The target is an NTP transferase domain-containing protein from Thermococcus sp., possibly just one domain of it: MAMPKTAVILAAGLGTRMGGKPKGLLKVAGREILYRTMTLLQRNGVERFVIVTNERYAPLYREFLERHGFTAELVINPEPEKGNGHSLHLAKGTVSGKFVLVMSDHVYS

The starting binder is a nanobody: QVQLVESGGGSVQAGGSLRLSCAASGQTSRPQIWGWFRQAPGKEREGVAALASYDGSTYYADSVKGRFTVSLDNAKNTVYLQMNSLKPEDTALYYCAANTREMFSLRRPSIYAYWGQGTQVTVSA

The site includes a helical face bearing target P59, R62, L65 and E66, a loop from G69 to A72, and a strand bearing E73, L74 and I76, with R48 nearby. Numbering is sequential along each chain and follows no antibody scheme. All structures and outcomes are computed, and none has been confirmed by experiment.

Every mutation is in the binder. Each variant is compared with the parent sequence, the best design up to that point.

## Variant 1

Binder D55 and E102 form salt bridges with target R62, and Y59 hydrogen-bonds to it. Is D55L/Y59W/E102R predicted to bind better or worse than the parent sequence?

Prediction: Much worse, with no reliable placement on the target. Removing two acids and adding a positive charge beside R62 may cause repulsion.

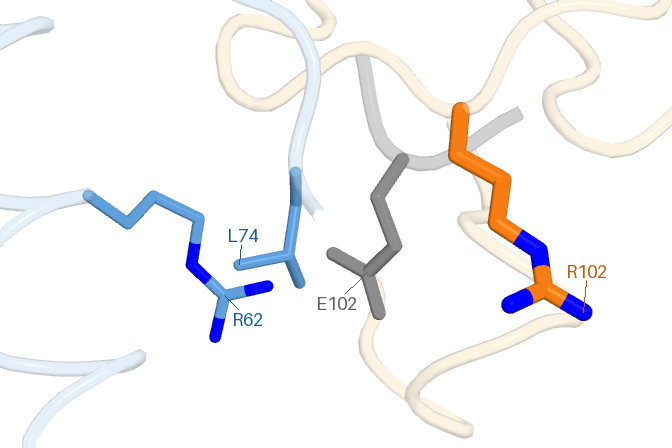
E102R near target R62 and L74, with the old side chain gray, the new one orange and target residues blue. Only one of the repeated predictions is pictured each time, with dashes for its possible hydrogen bonds; the text goes by what most predictions agree on, which may be fewer bonds.

## Variant 2

Binder Y54 rests against target E55 and I76, while S57 grazes P59 and R62, and S105 grazes E66. Does predicted binding fall after Y54D/S57D/S105D?

Prediction: Yes, sharply, and the binding position is uncertain. Three added acids may be poorly tolerated near target E55 and E66.

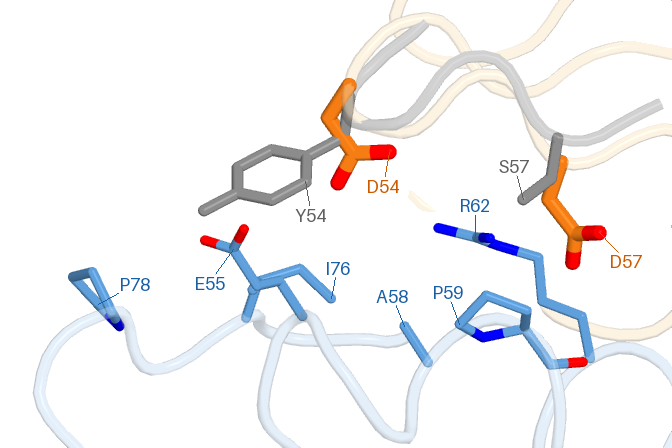
Y54D and S57D overlaid on the parent's pose, near target E55, P59, R62 and I76.

## Variant 3

Binder R101 and E102 pair with target E73 and R62 respectively, and I111 touches target T71. Could R101M/E102N/I111T boost predicted affinity?

Prediction: No, it likely reduces binding greatly. No dependable complex emerges, perhaps because two salt bridges go at once.

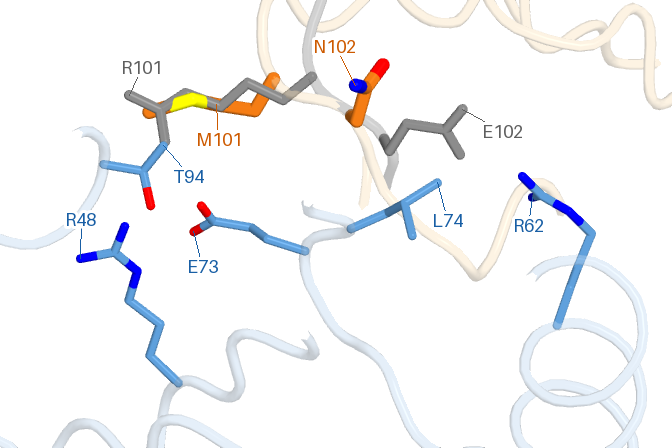
E102N and R101M near target R48, R62, E73 and L74.

## Variant 4

Binder A52 touches target R62, M103 lies against target E73, and the L106 backbone hydrogen-bonds to target E66. Should we expect A52F/M103G/L106P to bind better or worse?

Prediction: Far worse, with the placement unresolved. Proline lacks a backbone NH and glycine adds flexibility, so the CDR3 loop may lose its shape.

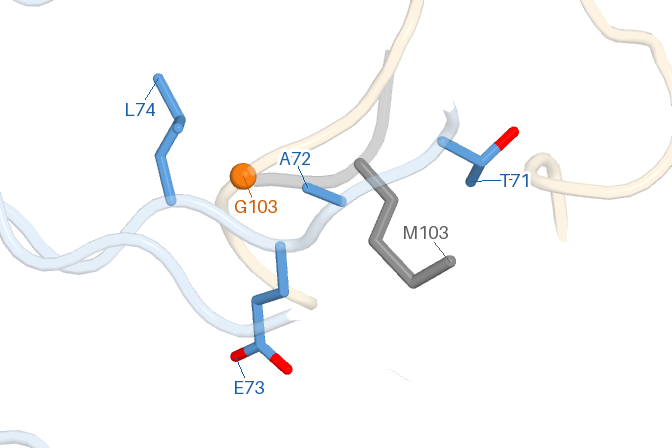
M103G overlaid on the parent's pose, near target T71 to L74.

## Variant 5

Binder A52 touches target R62, S57 skims target P59 and R62, and F104 lies against target R62 and E66. Does modelled binding drop after A52Y/S57G/F104W?

Prediction: No, it rises, and this becomes the parent sequence. Y52 hydrogen-bonds to R62, while G57 makes no steady contact. W104 meets target R62 and L65 and pairs backbone to backbone with A72. These gains may outweigh the loss of binder Y54's packing and D55's salt bridge, though no single mutation can take the credit.

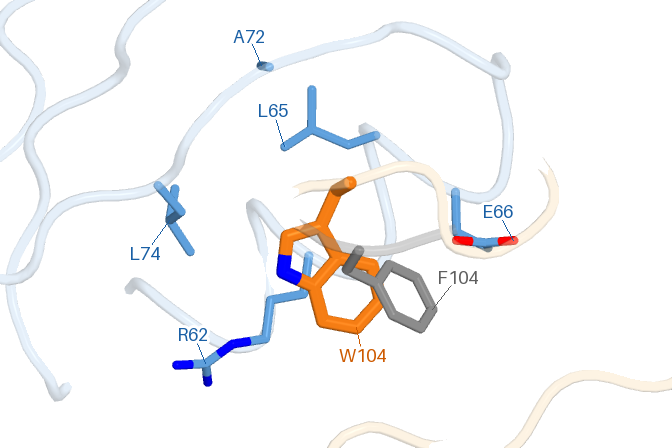
F104W near target R62, L65, E66 and A72.

## Variant 6

Binder R101 bonds with target E73 and T94, R107 with target E66, and R108 with the backbone of target G69. Could R101Q/R107L/R108Y strengthen predicted binding?

Prediction: No, it likely weakens greatly, leaving no trustworthy pose. Losing three arginines may spoil both hydrogen bonding and attraction to the target's acids.

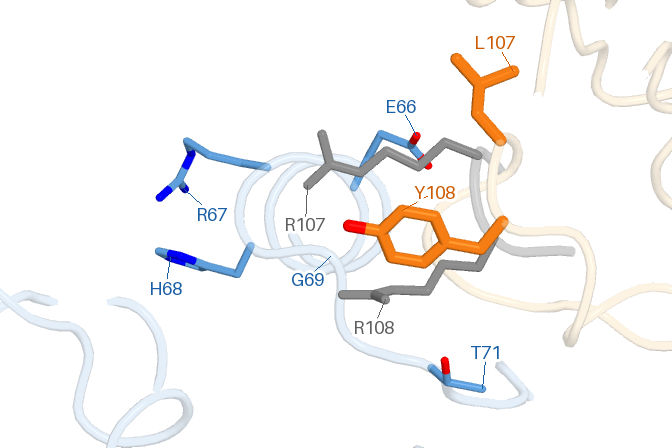
R108Y and R107L overlaid on the parent's pose, near target E66, G69 and T71.

## Variant 7

Binder E102 pairs with target R62 and the L74 backbone. W104 contacts target R62, L65 and A72, and S105 bonds with target E66 and F70. Is E102Y/W104V/S105G expected to bind better or worse?

Prediction: Better, and it becomes the parent sequence. Y102 gives up the salt bridge, keeps the backbone bond and covers target L74 and I76. V104 nestles among target R62, L65, E66 and L74. Binder Y52 shifts its hydrogen bond to E66, which the G105 backbone also engages. Together, the mutations plausibly improve the nonpolar fit between helix and strand.

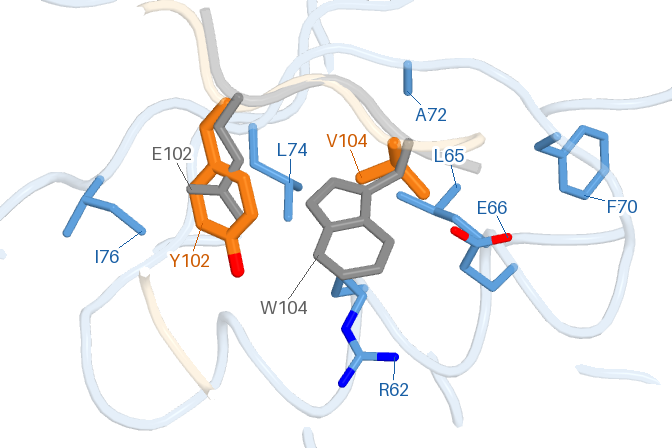
W104V and E102Y near target R62, L65, L74 and I76.

## Variant 8

Binder D55 and R101 form salt bridges with target R62 and E73 respectively, and Y102 covers target L74 and I76. Does computed binding decline after D55M/R101E/Y102D?

Prediction: Yes, steeply. M55 touches only target P59, E101 faces the like-charged E73, and D102 trades packing for a bridge to R62. Repulsion and lost packing probably both contribute.

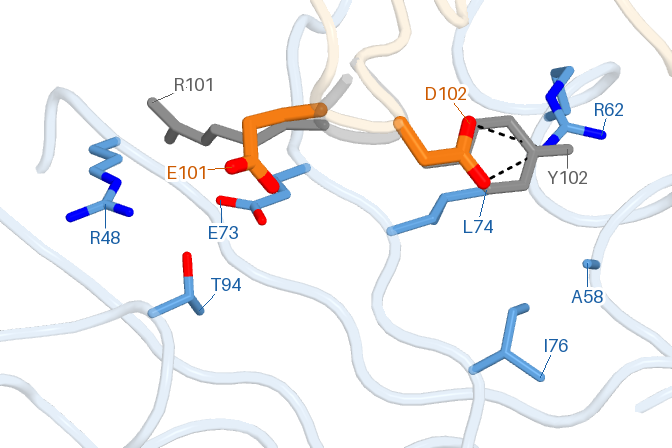
Y102D and R101E near target R62, E73, L74 and I76.

## Variant 9

Binder D55 and R101 pair with target R62 and E73, while R108 hydrogen-bonds to target G69 and T71. Could D55L/R101E/R108L raise predicted affinity?

Prediction: No, a large drop is likely, and the complex is ill-defined. Leucine cannot replace those polar side-chain bonds, and E101 may repel E73.

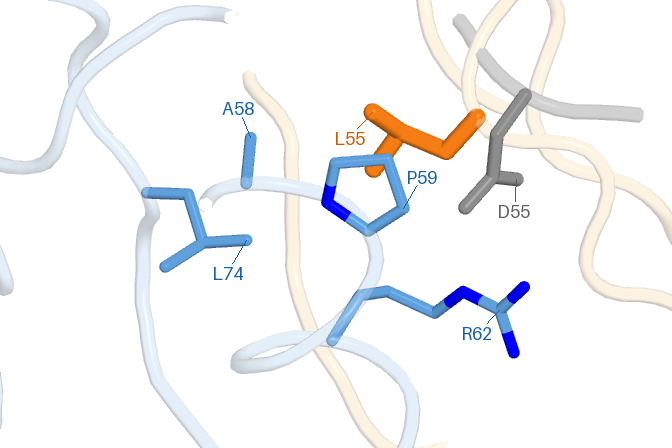
D55L overlaid on the parent's pose, near target P59 and R62.

## Variant 10

Binder D55 pairs with target R62, Y102 rests on target L74 and I76, and I111 brushes target T71. Is D55N/Y102S/I111T modelled as binding better or worse?

Prediction: Much worse. S102 hydrogen-bonds to the L74 backbone and T111 to T71, but N55 hardly reaches R62. The new bonds apparently cannot make up for the ring and salt bridge.

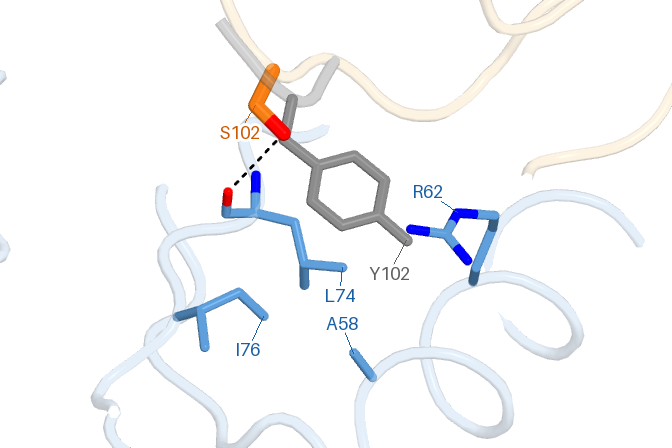
Y102S near target R62, L74 and I76.

## Variant 11

Binder Y52 and the L106 backbone hydrogen-bond to target E66, and Y102 spans target L74 and I76. Does predicted binding go down after Y52L/Y102V/L106I?

Prediction: Yes, by a lot. I106 keeps its backbone bond, but L52 loses E66 and V102 misses I76. The smaller side chains seem to lack the tyrosines' reach.

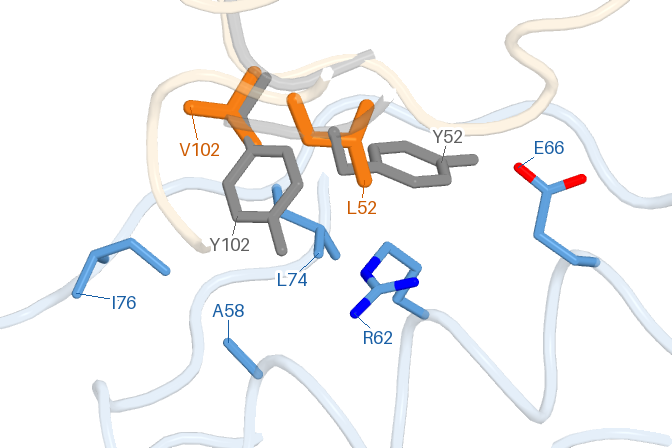
Y102V and Y52L near target R62, E66, L74 and I76.

## Variant 12

Binder Y54 lies against target A58 and P59, Y102 covers target L74 and I76, and P109 has no lasting contact. Could Y54R/Y102E/P109E improve computed binding?

Prediction: No, it likely reduces it. R54 touches I76 but sits near the positive target R62, E102 bridges to R62, and E109 stays unengaged. The bridge may not offset the repulsion and lost aromatic packing.

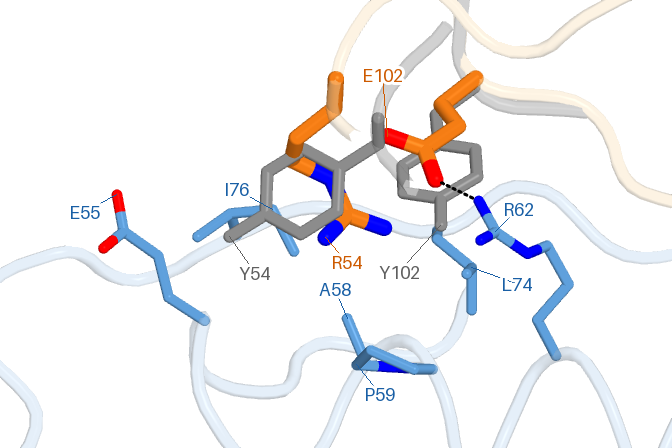
Y102E and Y54R near target P59, R62, L74 and I76.

## Variant 13

Binder Y52 contacts target R62 and E66, Y54 touches target A58 and P59, and R101 pairs with target E73. Should we expect better or worse binding from Y52M/Y54V/R101K?

Prediction: Far worse. M52 retains only R62, V54 disengages, and K101 touches E73 without a salt bridge. Positive charge alone may be insufficient at 101, although the missing tyrosines could also explain the drop.

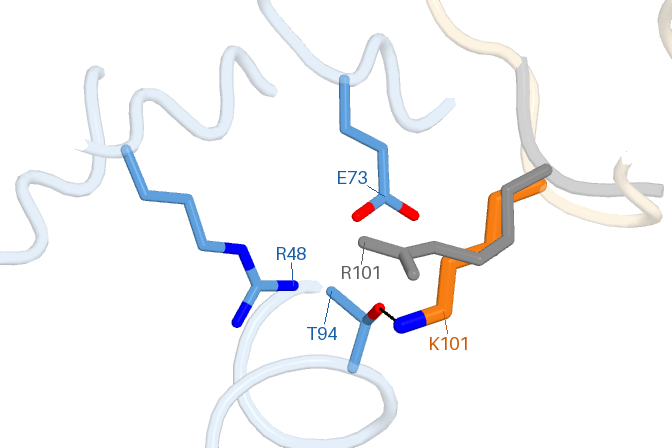
R101K near target R48, E73 and T94.

## Variant 14

Binder Y52 hydrogen-bonds to target E66, Y102 covers target L74 and I76, and V104 sits between the target helix and L74. Does modelled binding weaken after Y52F/Y102E/V104Y?

Prediction: Yes, greatly. F52 loses the hydrogen bond, E102 bridges to target R62 but misses I76, and Y104 no longer touches L74. Binder D55 also loses its salt bridge, suggesting a wider rearrangement.

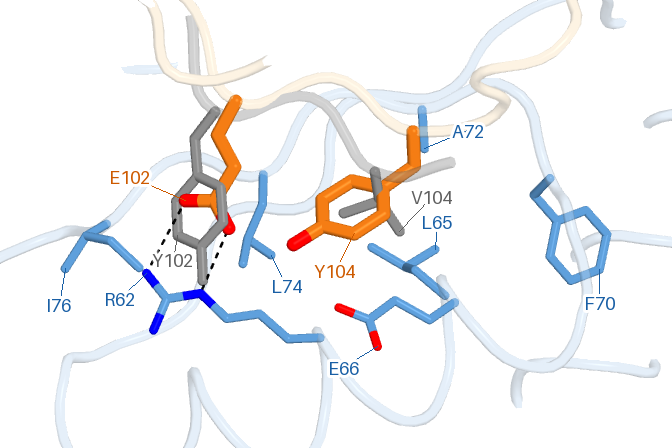
V104Y and Y102E near target R62, L65, L74 and I76.

## Variant 15

Binder Y54 touches target A58 and P59, R101 pairs with target E73, and Y102 lies across target L74 and I76. Could Y54R/R101N/Y102D boost expected affinity?

Prediction: No, it likely falls sharply. R54 bridges to target E55 and D102 to target R62, but R54 also approaches R62's like charge, and N101 merely touches E73. The new salt bridges seem a poor exchange for the old contacts.

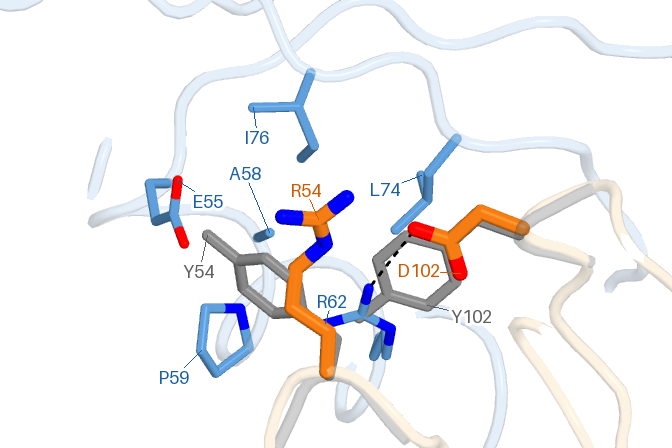
Y102D and Y54R near target E55, R62, L74 and I76.

## Variant 16

Binder D55 contacts target P59 and R62, while Y102 and V104 together cover target L65, L74 and I76. Is D55E/Y102N/V104Q predicted to bind better or worse?

Prediction: Much worse. Binder E55 keeps the salt bridge, and N102 and Q104 hydrogen-bond to R62, but neither packs against L74. Polar amides probably suit this hydrophobic patch poorly.

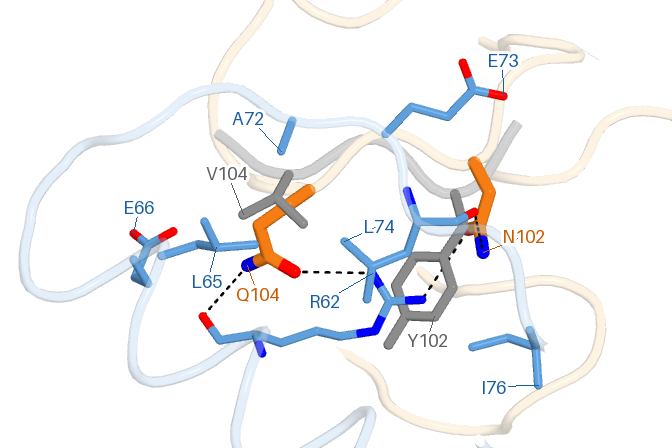
V104Q and Y102N near target R62, L65, L74 and I76.

## Variant 17

Binder Y102 covers target L74 and I76, V104 meets the target helix and L74, and I111 grazes target T71. Does computed binding fall after Y102L/V104I/I111T?

Prediction: Yes, steeply. L102 and I104 keep the same partners, and T111 makes no steady contact, so these contacts do not explain the drop. Elsewhere, binder Y54 and D55 slip off target P59 and G105 loses its bond to target E66, possibly reflecting an altered fit.

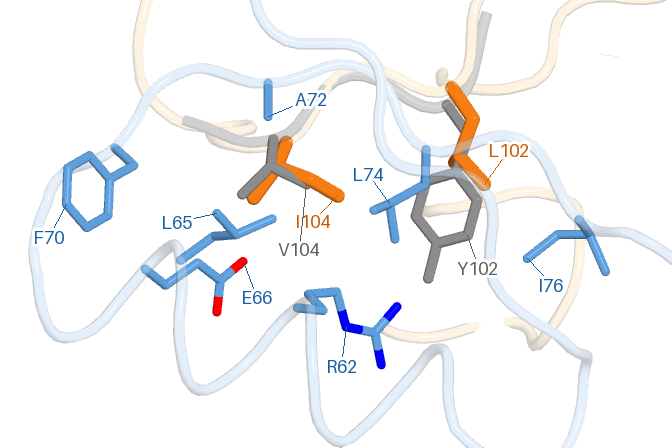
V104I and Y102L near target L65, E66, L74 and I76.

## What the predictions favor

Variant 7 is the best overall and is predicted to bind far better than the start. It carries A52Y, S57G, E102Y, F104V and S105G.

Its sequence is: QVQLVESGGGSVQAGGSLRLSCAASGQTSRPQIWGWFRQAPGKEREGVAALYSYDGGTYYADSVKGRFTVSLDNAKNTVYLQMNSLKPEDTALYYCAANTRYMVGLRRPSIYAYWGQGTQVTVSA

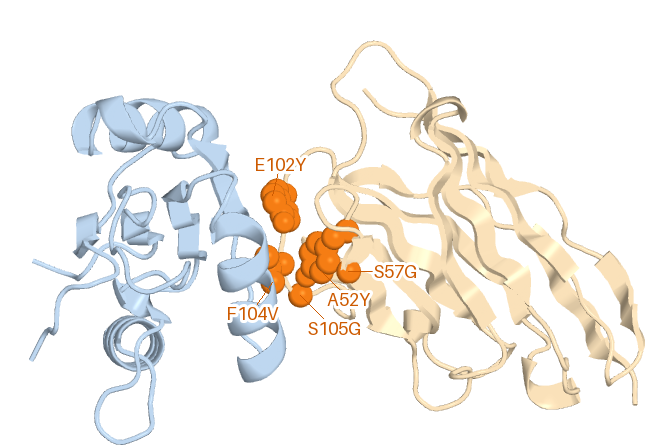
The final complex, with the target pale blue, the binder pale orange and side chains that differ from the start as orange spheres.

Mutations come in threes here, so preferences at single positions are inferences. The predictions favor a CDR3 whose backbone pairs with target L74 and A72 through positions 102 and 104. Tyrosine at 102 covers target L74 and I76, and a compact valine at 104 fits between the helix and L74. Around this core, binder R101 pairs with target E73, M103 rests against it, the backbone at 105 and 106 engages target E66, and R108 bonds to target G69 and T71.

In CDR2, they favor tyrosine at 52 against target R62 and E66, tyrosine at 54 against target A58 and P59, and aspartate at 55 paired with R62.

They disfavor combinations that replace R101, put small polar or acidic residues in place of Y102, or bring positive charge near target R62. Extra polar bonds generally fail to make up for lost packing, and even conservative hydrophobic swaps can carry a large predicted cost.